# Mutational analysis of a nanobody against oxidoreductase ylbE

The target was the Staphylococcus oxidoreductase ylbE, represented by a sequence that may cover only one domain. The site comprised a β-strand near its N-terminus, a neighbouring helix and adjacent loops. All structures and effects on binding described here came from computational prediction, and none was measured in a laboratory.

Target sequence: MNYTILHPGALTNAAGSGKIEAAQYFDGKGEIPREDVATVLKEIVTSNHFNHQEFQIISGDQDIKDALTQFENETD

Starting nanobody: QVKLEESGGGLVQAGGSLRLSCAASGSISSIFLMGWFRQAPGKEREFVADILIEGGGTYYADSVKGRFTIYRDNYKNTVYLQMNSLKPEDTAVYYCNAIQLIIIRSYWGQGTQVTVSS

This is the structural model for those sequences.
Amino acid sequence: MNYTILHPGALTNAAGSGKIEAAQYFDGKGEIPREDVATVLKEIVTSNHFNHQEFQIISGDQDIKDALTQFENETD
Amino acid sequence: QVKLEESGGGLVQAGGSLRLSCAASGSISSIFLMGWFRQAPGKEREFVADILIEGGGTYYADSVKGRFTIYRDNYKNTVYLQMNSLKPEDTAVYYCNAIQLIIIRSYWGQGTQVTVSS
Repeated sequence: MNYTILHPGALTNAAGSGKIEAAQYFDGKGEIPREDVATVLKEIVTSNHFNHQEFQIISGDQDIKDALTQFENETD
Repeated sequence: QVKLEESGGGLVQAGGSLRLSCAASGSISSIFLMGWFRQAPGKEREFVADILIEGGGTYYADSVKGRFTIYRDNYKNTVYLQMNSLKPEDTAVYYCNAIQLIIIRSYWGQGTQVTVSS
């Protein structure tokens, strides 16, 4: 059973930027386009990474793959 | 639990068209994204197209852009893939995929064979 739990910030219908922040916890509020969440989901399900992880994503300054790779490296 | 049922595959000549259907049932309220992947013999499964359940945004692999159209039936929980201008390299088993959020779960259909003859 895959236990990945992903909490996106407030979902918007804005065009995806391809750039996010990922962390176990954000103290505050953030937004993220549905398109960027879809990209993150595809990365997670195709990579088979983040098993037994729970984390948050919001719009940010890092490319999605880089943000996810950095988050994974920092939580190991 | 989400169940996905594909239909619409078959044998078609190059240049022809097919429409694939994927009906979702079960615990479908949390589905965020539905789409299609395909796998040819001896190759890795590759992304084809997907659609956001909310907002309706679509995304396509470069190899199918302009020829394939993904869309949703507003009445049913069914996603369609209209495949036009089919080529022999489109021959594959096509799999419907659904992804749930917040607890990420990925569901797959059984696959439907598409064969494009030259």

Residues were numbered sequentially along each chain, without an antibody numbering scheme. Of the nanobody's three binding loops, CDR3 paired with the target strand through backbone hydrogen bonds, while CDR1, CDR2 and several CDR3 side chains covered the helix. Each round mutated the current lead, initially the starting nanobody, and was judged against it.

## The strand edge

Round 1 changed I to P at position 102 and I to V at position 104, giving a variant predicted to bind about as well as the current lead. P102 and V104 kept the backbone hydrogen bonds to target L6 and T4, respectively. P102 lost packing against target H7, and the shorter V104 still met T4 and L41 but no longer L6 or I44. Preserved backbone pairing may have made these losses tolerable. Neither mutation was adopted in this round.

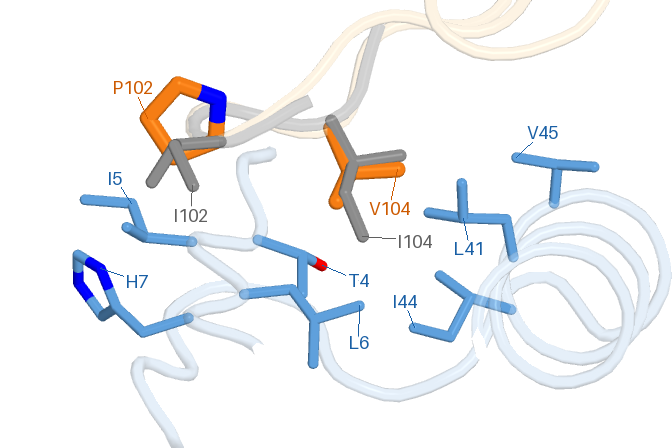
I to P at position 102 and I to V at position 104, with old side chains in gray, new ones in orange and target residues, including T4, L6, H7 and L41, in blue. Throughout, dashed lines are the polar contacts of just the one model drawn; only those that persist from model to model count as bonds in the text.

Round 2 changed I to L at position 102 and I to G at position 104. The computed verdict was strongly destabilizing for binding, and no reliable complex emerged. I104 had bridged target T4 and L6 on the strand and L41 and I44 on the helix. Glycine would leave that space empty and loosen the backbone, a plausible cause, although L102 may have contributed.

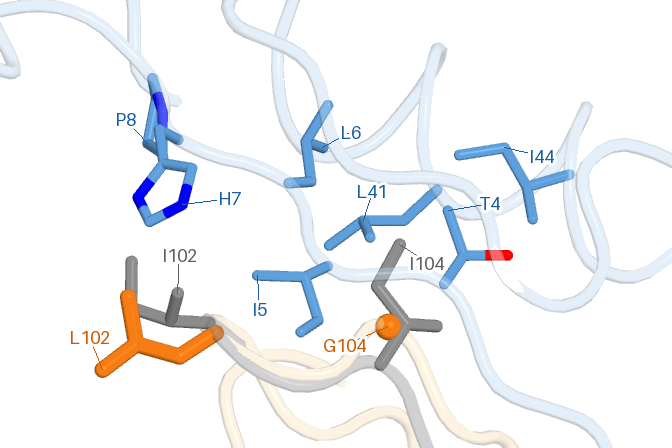
I to L at position 102 and I to G at position 104, beside target T4, L6, H7, L41 and I44.

Bearing L to K at position 52 and I to W at position 102, the round 3 binder was predicted to bind far less strongly. Its placement on the target was uncertain. L52 had rested against target R34, where lysine would bring like charges together, and tryptophan may have been too bulky beside target H7.

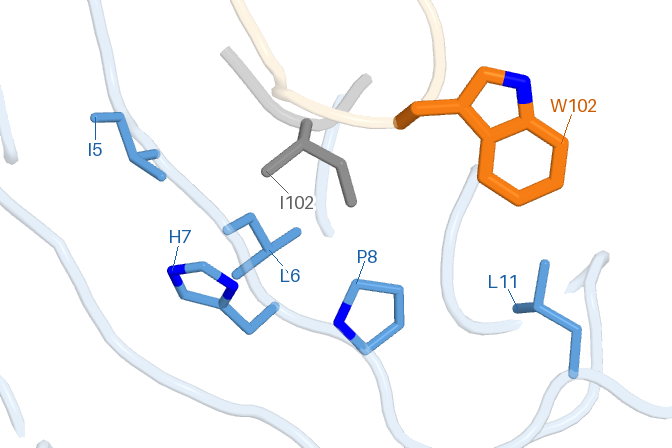
I to W at position 102, near target I5, L6, H7 and P8.

## The helix face

In round 4, G to V at position 55 and S to G at position 106 were expected to weaken binding. V55 gained packing against target R34, but binder E54 lost its own contact with that arginine. At the other end of the helix, G106 only grazed target V45, on which serine had packed. The added nonpolar contact apparently did not offset these losses, and the current lead stood.

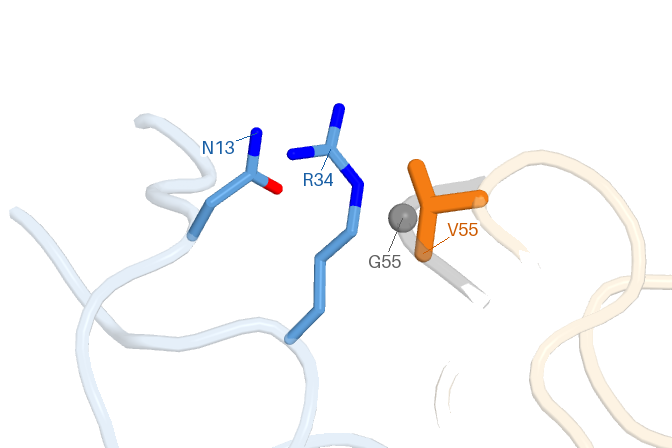
G to V at position 55, with target N13 and R34.

The round 5 variant, with D to N at position 50 and I to V at position 99, was predicted to bind less tightly than the current lead. D50 had formed a salt bridge with target K42, which uncharged N50 scarcely reached, and binder L33 also lost contact with that lysine. V99 still packed against target L41 and V45. The missing charge pair was the more evident explanation, but the mutations were not tested separately.

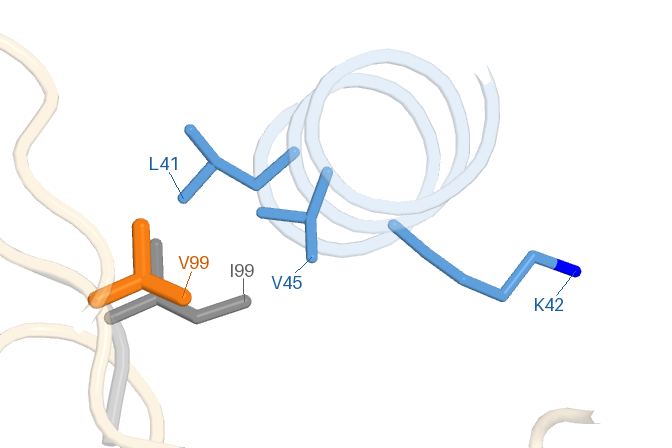
I to V at position 99, facing target L41, K42 and V45.

Round 6 changed L to I at position 52 and I to V at position 104. The predicted effect was stabilizing for binding, and the variant became the current lead. I52 retained contact with target R34 and added A38, while V104 kept its backbone hydrogen bond with the reduced packing seen in round 1. This suggested that isoleucine, which branches closer to the backbone than leucine, fitted the helix better at position 52, though its contribution was not isolated.

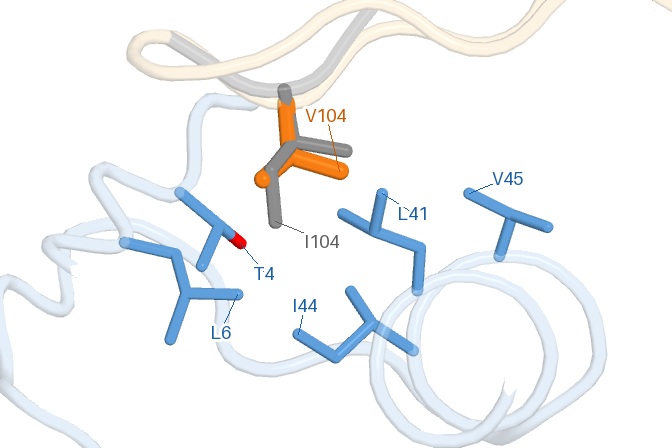
I to V at position 104, among target T4, L6, L41 and I44.

With I to Y at position 52 and V to T at position 104, the round 7 binder was modelled as binding much less strongly. No dependable binding mode was found. Tyrosine may have crowded target R34 and A38. Threonine resembles valine in shape but would place a hydroxyl near target L41, and burying a polar group without a partner is generally costly.

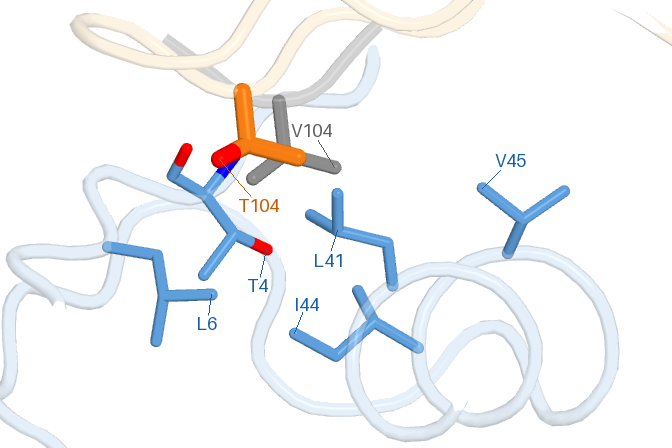
V to T at position 104, near target T4, L6, L41 and I44.

In round 8, I to V at position 99 and L to M at position 101 were expected to weaken binding. In the current lead, I99 reached target K42 as well as L41 and V45, whereas V99 fell short of the lysine. M101 gave up target L6 for V37, shifting its packing from strand to helix. Either change could have loosened the fit, and neither was kept.

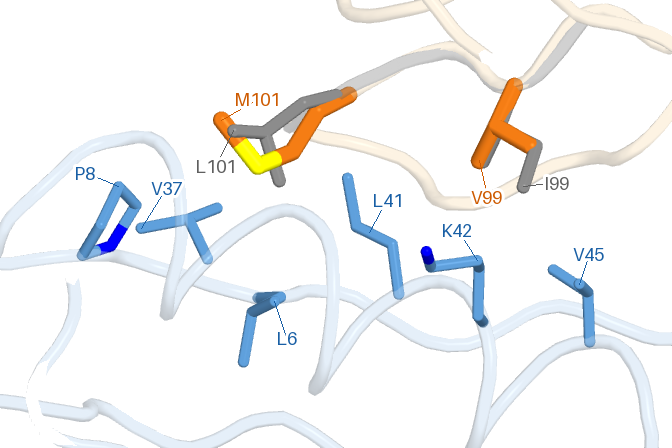
I to V at position 99 and L to M at position 101, with target L6, P8, V37, L41 and K42.

## The rim and the hydrophobic centre

The round 9 variant carried G to N at position 55 and S to E at position 106 and was predicted to bind more tightly than the current lead, which it replaced. Glycine had made no consistent contact, whereas N55 hydrogen-bonded to target N13 and lay against R34. E106 preserved the packing on target V45. Unlike the valine of round 4, asparagine offered an amide to this polar rim, which may account for some of the gain.

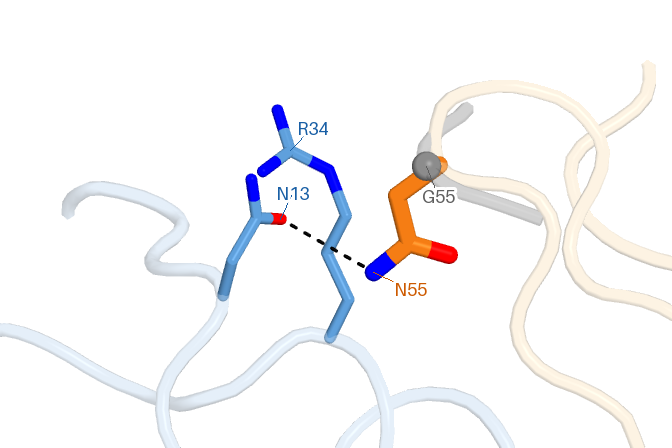
G to N at position 55, beside target N13 and R34.

Round 10 changed F to L at position 32 and V to L at position 104. The pair was computed to be strongly destabilizing, leaving the binder without a well-defined position. F32 had covered target R34, V37, A38 and L41, a broad patch that leucine might not span. Leucine at position 104 also lacked the β-branching that favors strand geometry in valine and isoleucine.

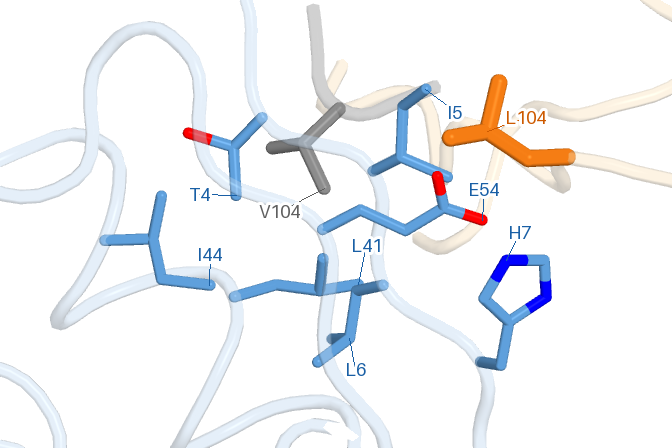
V to L at position 104, with the variant superimposed on the earlier design's pose near target T4, L6, L41 and I44.

Carrying E to M at position 54 and L to M at position 101, the round 11 binder was predicted to bind far less strongly. Position 54 only brushed target R34 before and after, and M101 again exchanged target L6 for V37. These modest contact changes did not explain the size of the drop, although removing a negative charge near the arginine may have mattered.

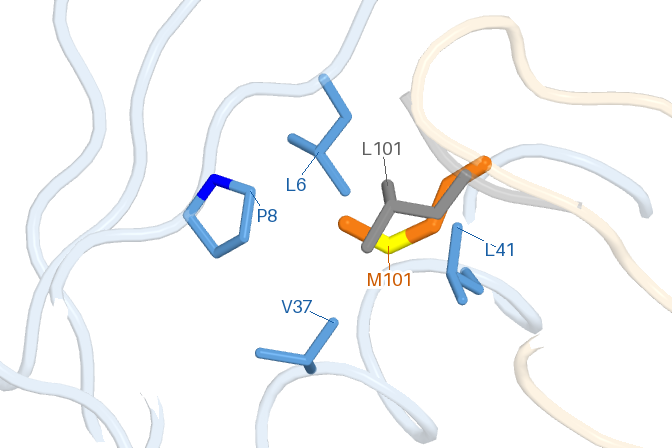
L to M at position 101, among target L6, P8, V37 and L41.

In round 12, L to P at position 101 and I to Y at position 103 were expected to weaken binding severely. The complex could not be modelled with confidence. Proline probably could not reproduce the packing of L101 against target L6, P8 and L41, and might have distorted the adjoining backbone. I103 had made only marginal contact with target T4 and I5, so the role of tyrosine was unclear.

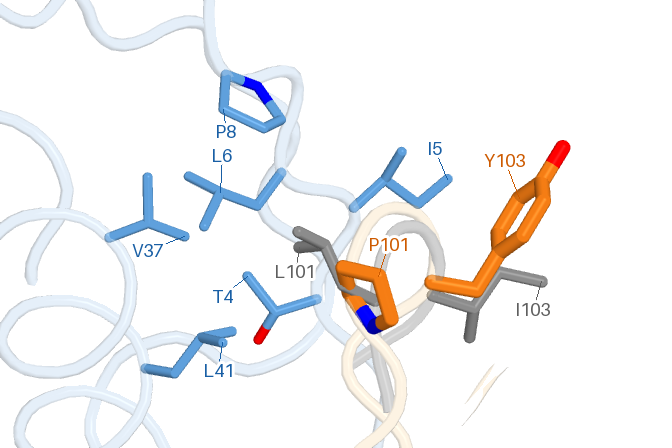
L to P at position 101 and I to Y at position 103, with target T4, I5, L6, P8 and L41.

The round 13 variant, with Q to T at position 100 and E to R at position 106, was predicted to bind more tightly and became the current lead. Direct contacts did not explain this: position 100 still barely met target L41, and position 106 still packed against V45. Nearby, however, binder I99 gained contact with target K42, and binder V104 with target L6 and I44. Together the mutations may have seated CDR3 more closely.

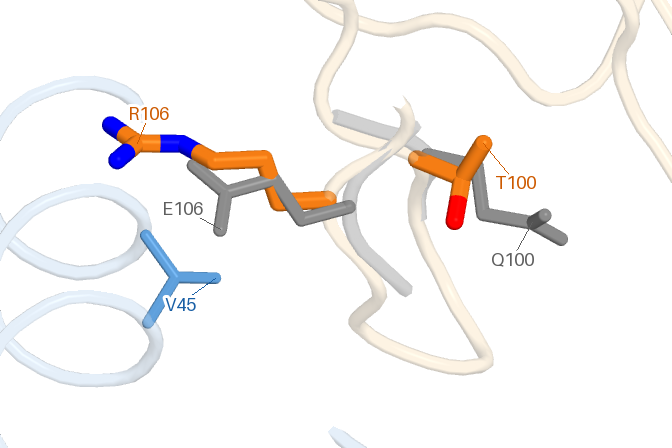
Q to T at position 100 and E to R at position 106, near target V45.

## Contacts across strand and helix

Round 14 changed L to I at position 101 and I to P at position 102. The computed verdict was roughly neutral, and the current lead was retained. I101 kept contact with target P8 and traded L6 for L41. P102 lost packing against target L6 and H7 but preserved the backbone hydrogen bond. Since proline has no amide hydrogen, that bond presumably used its carbonyl.

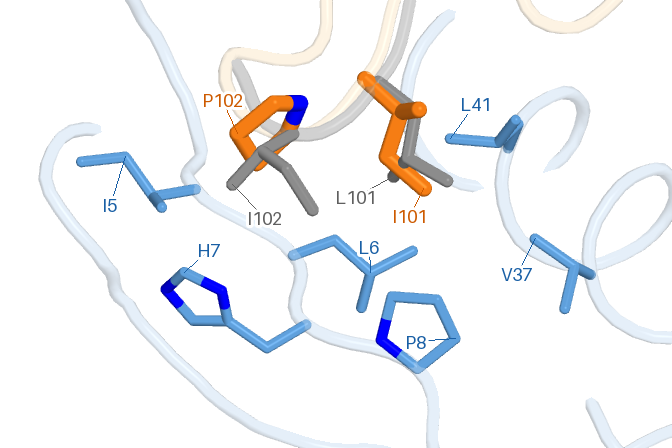
L to I at position 101 and I to P at position 102, beside target L6, H7, P8 and L41.

Bearing D to G at position 50 and I to V at position 102, the round 15 binder was predicted to bind much less strongly, with no trustworthy orientation on the target. Glycine removed the carboxylate that had paired with target K42. Given round 5 and the tolerance of proline at position 102, this seemed a likelier cause than the conservative change to valine.

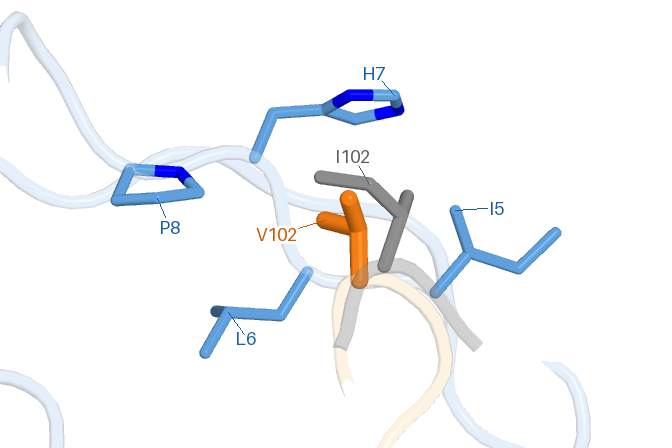
I to V at position 102, with the variant overlaid on the earlier design's pose beside target I5, L6, H7 and P8.

In round 16, L to H at position 33 and I to A at position 103 were expected to weaken binding greatly. No convincing complex was obtained. L33 had lain against target A38 and K42, where a polar ring might fit poorly. I103 had only skimmed the target, but alanine may have made the paired segment less inclined to form a strand.

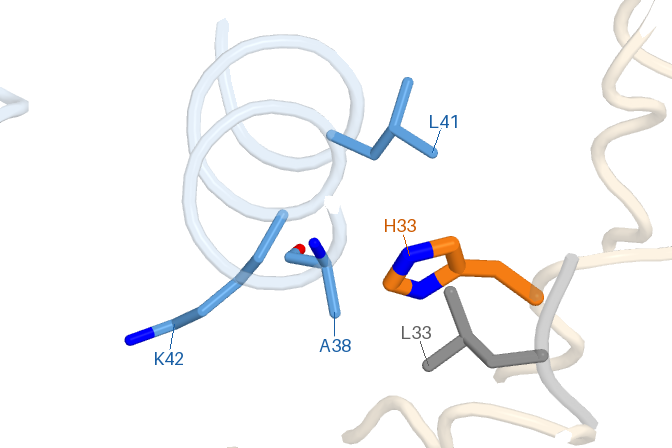
L to H at position 33, facing target A38, L41 and K42.

The round 17 variant, with F to Y at position 32 and V to L at position 104, was predicted to bind far less tightly than the current lead and could not be placed reliably. Tyrosine would add a hydroxyl near target V37, A38 and L41, while leucine might fit poorly where V104 met target T4, L6, L41 and I44. Because round 10 also contained L104, neither round established that F32 was irreplaceable.

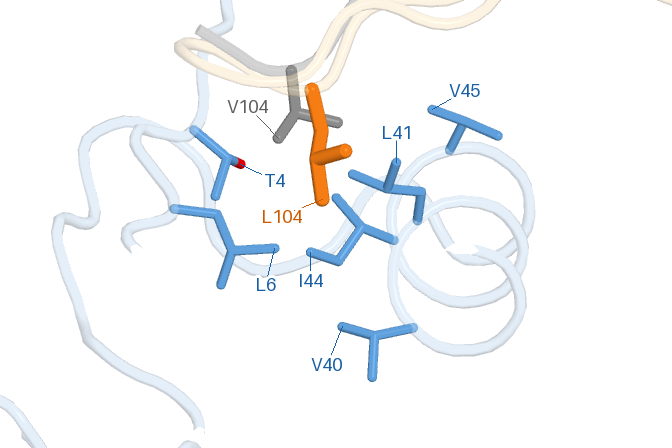
V to L at position 104, with the variant placed in the earlier design's pose near target T4, L6, L41 and I44.

## The assembled interface

The best design overall arose in round 13. It carried L to I at position 52, G to N at position 55, Q to T at position 100, I to V at position 104 and S to R at position 106. Its interface was modelled with confidence, and its predicted binding was far better than that of the starting nanobody.

Final nanobody: QVKLEESGGGLVQAGGSLRLSCAASGSISSIFLMGWFRQAPGKEREFVADIIIENGGTYYADSVKGRFTIYRDNYKNTVYLQMNSLKPEDTAVYYCNAITLIIVRRYWGQGTQVTVSS

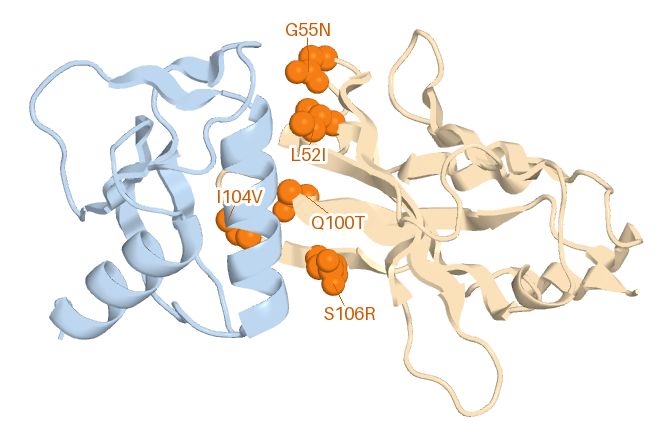
The final complex, with the target in pale blue, the binder in pale orange and side chains that differ from the start as orange spheres.

The predictions favored a binder that paired its backbone with target L6 and T4 through positions 102 and 104, and covered the nonpolar surface of strand and helix with F32, L33, I52, I99 and L101. Position 104 was best served by nonpolar, β-branched valine or isoleucine, whereas position 102 also accepted proline and position 101 isoleucine. Around this centre, the favored design offered an acid at position 50 for target K42, an amide at position 55 for target N13, and a side chain at position 106 reaching target V45, with R106 alongside T100 the best combination tried.

Although mutations always came in pairs, the predictions argued against glycine, threonine or leucine at position 104, methionine or proline at 101, valine at 99, and lysine or tyrosine at 52. They also discouraged replacing F32, L33 or I103, or removing the negative charge of D50 or E54.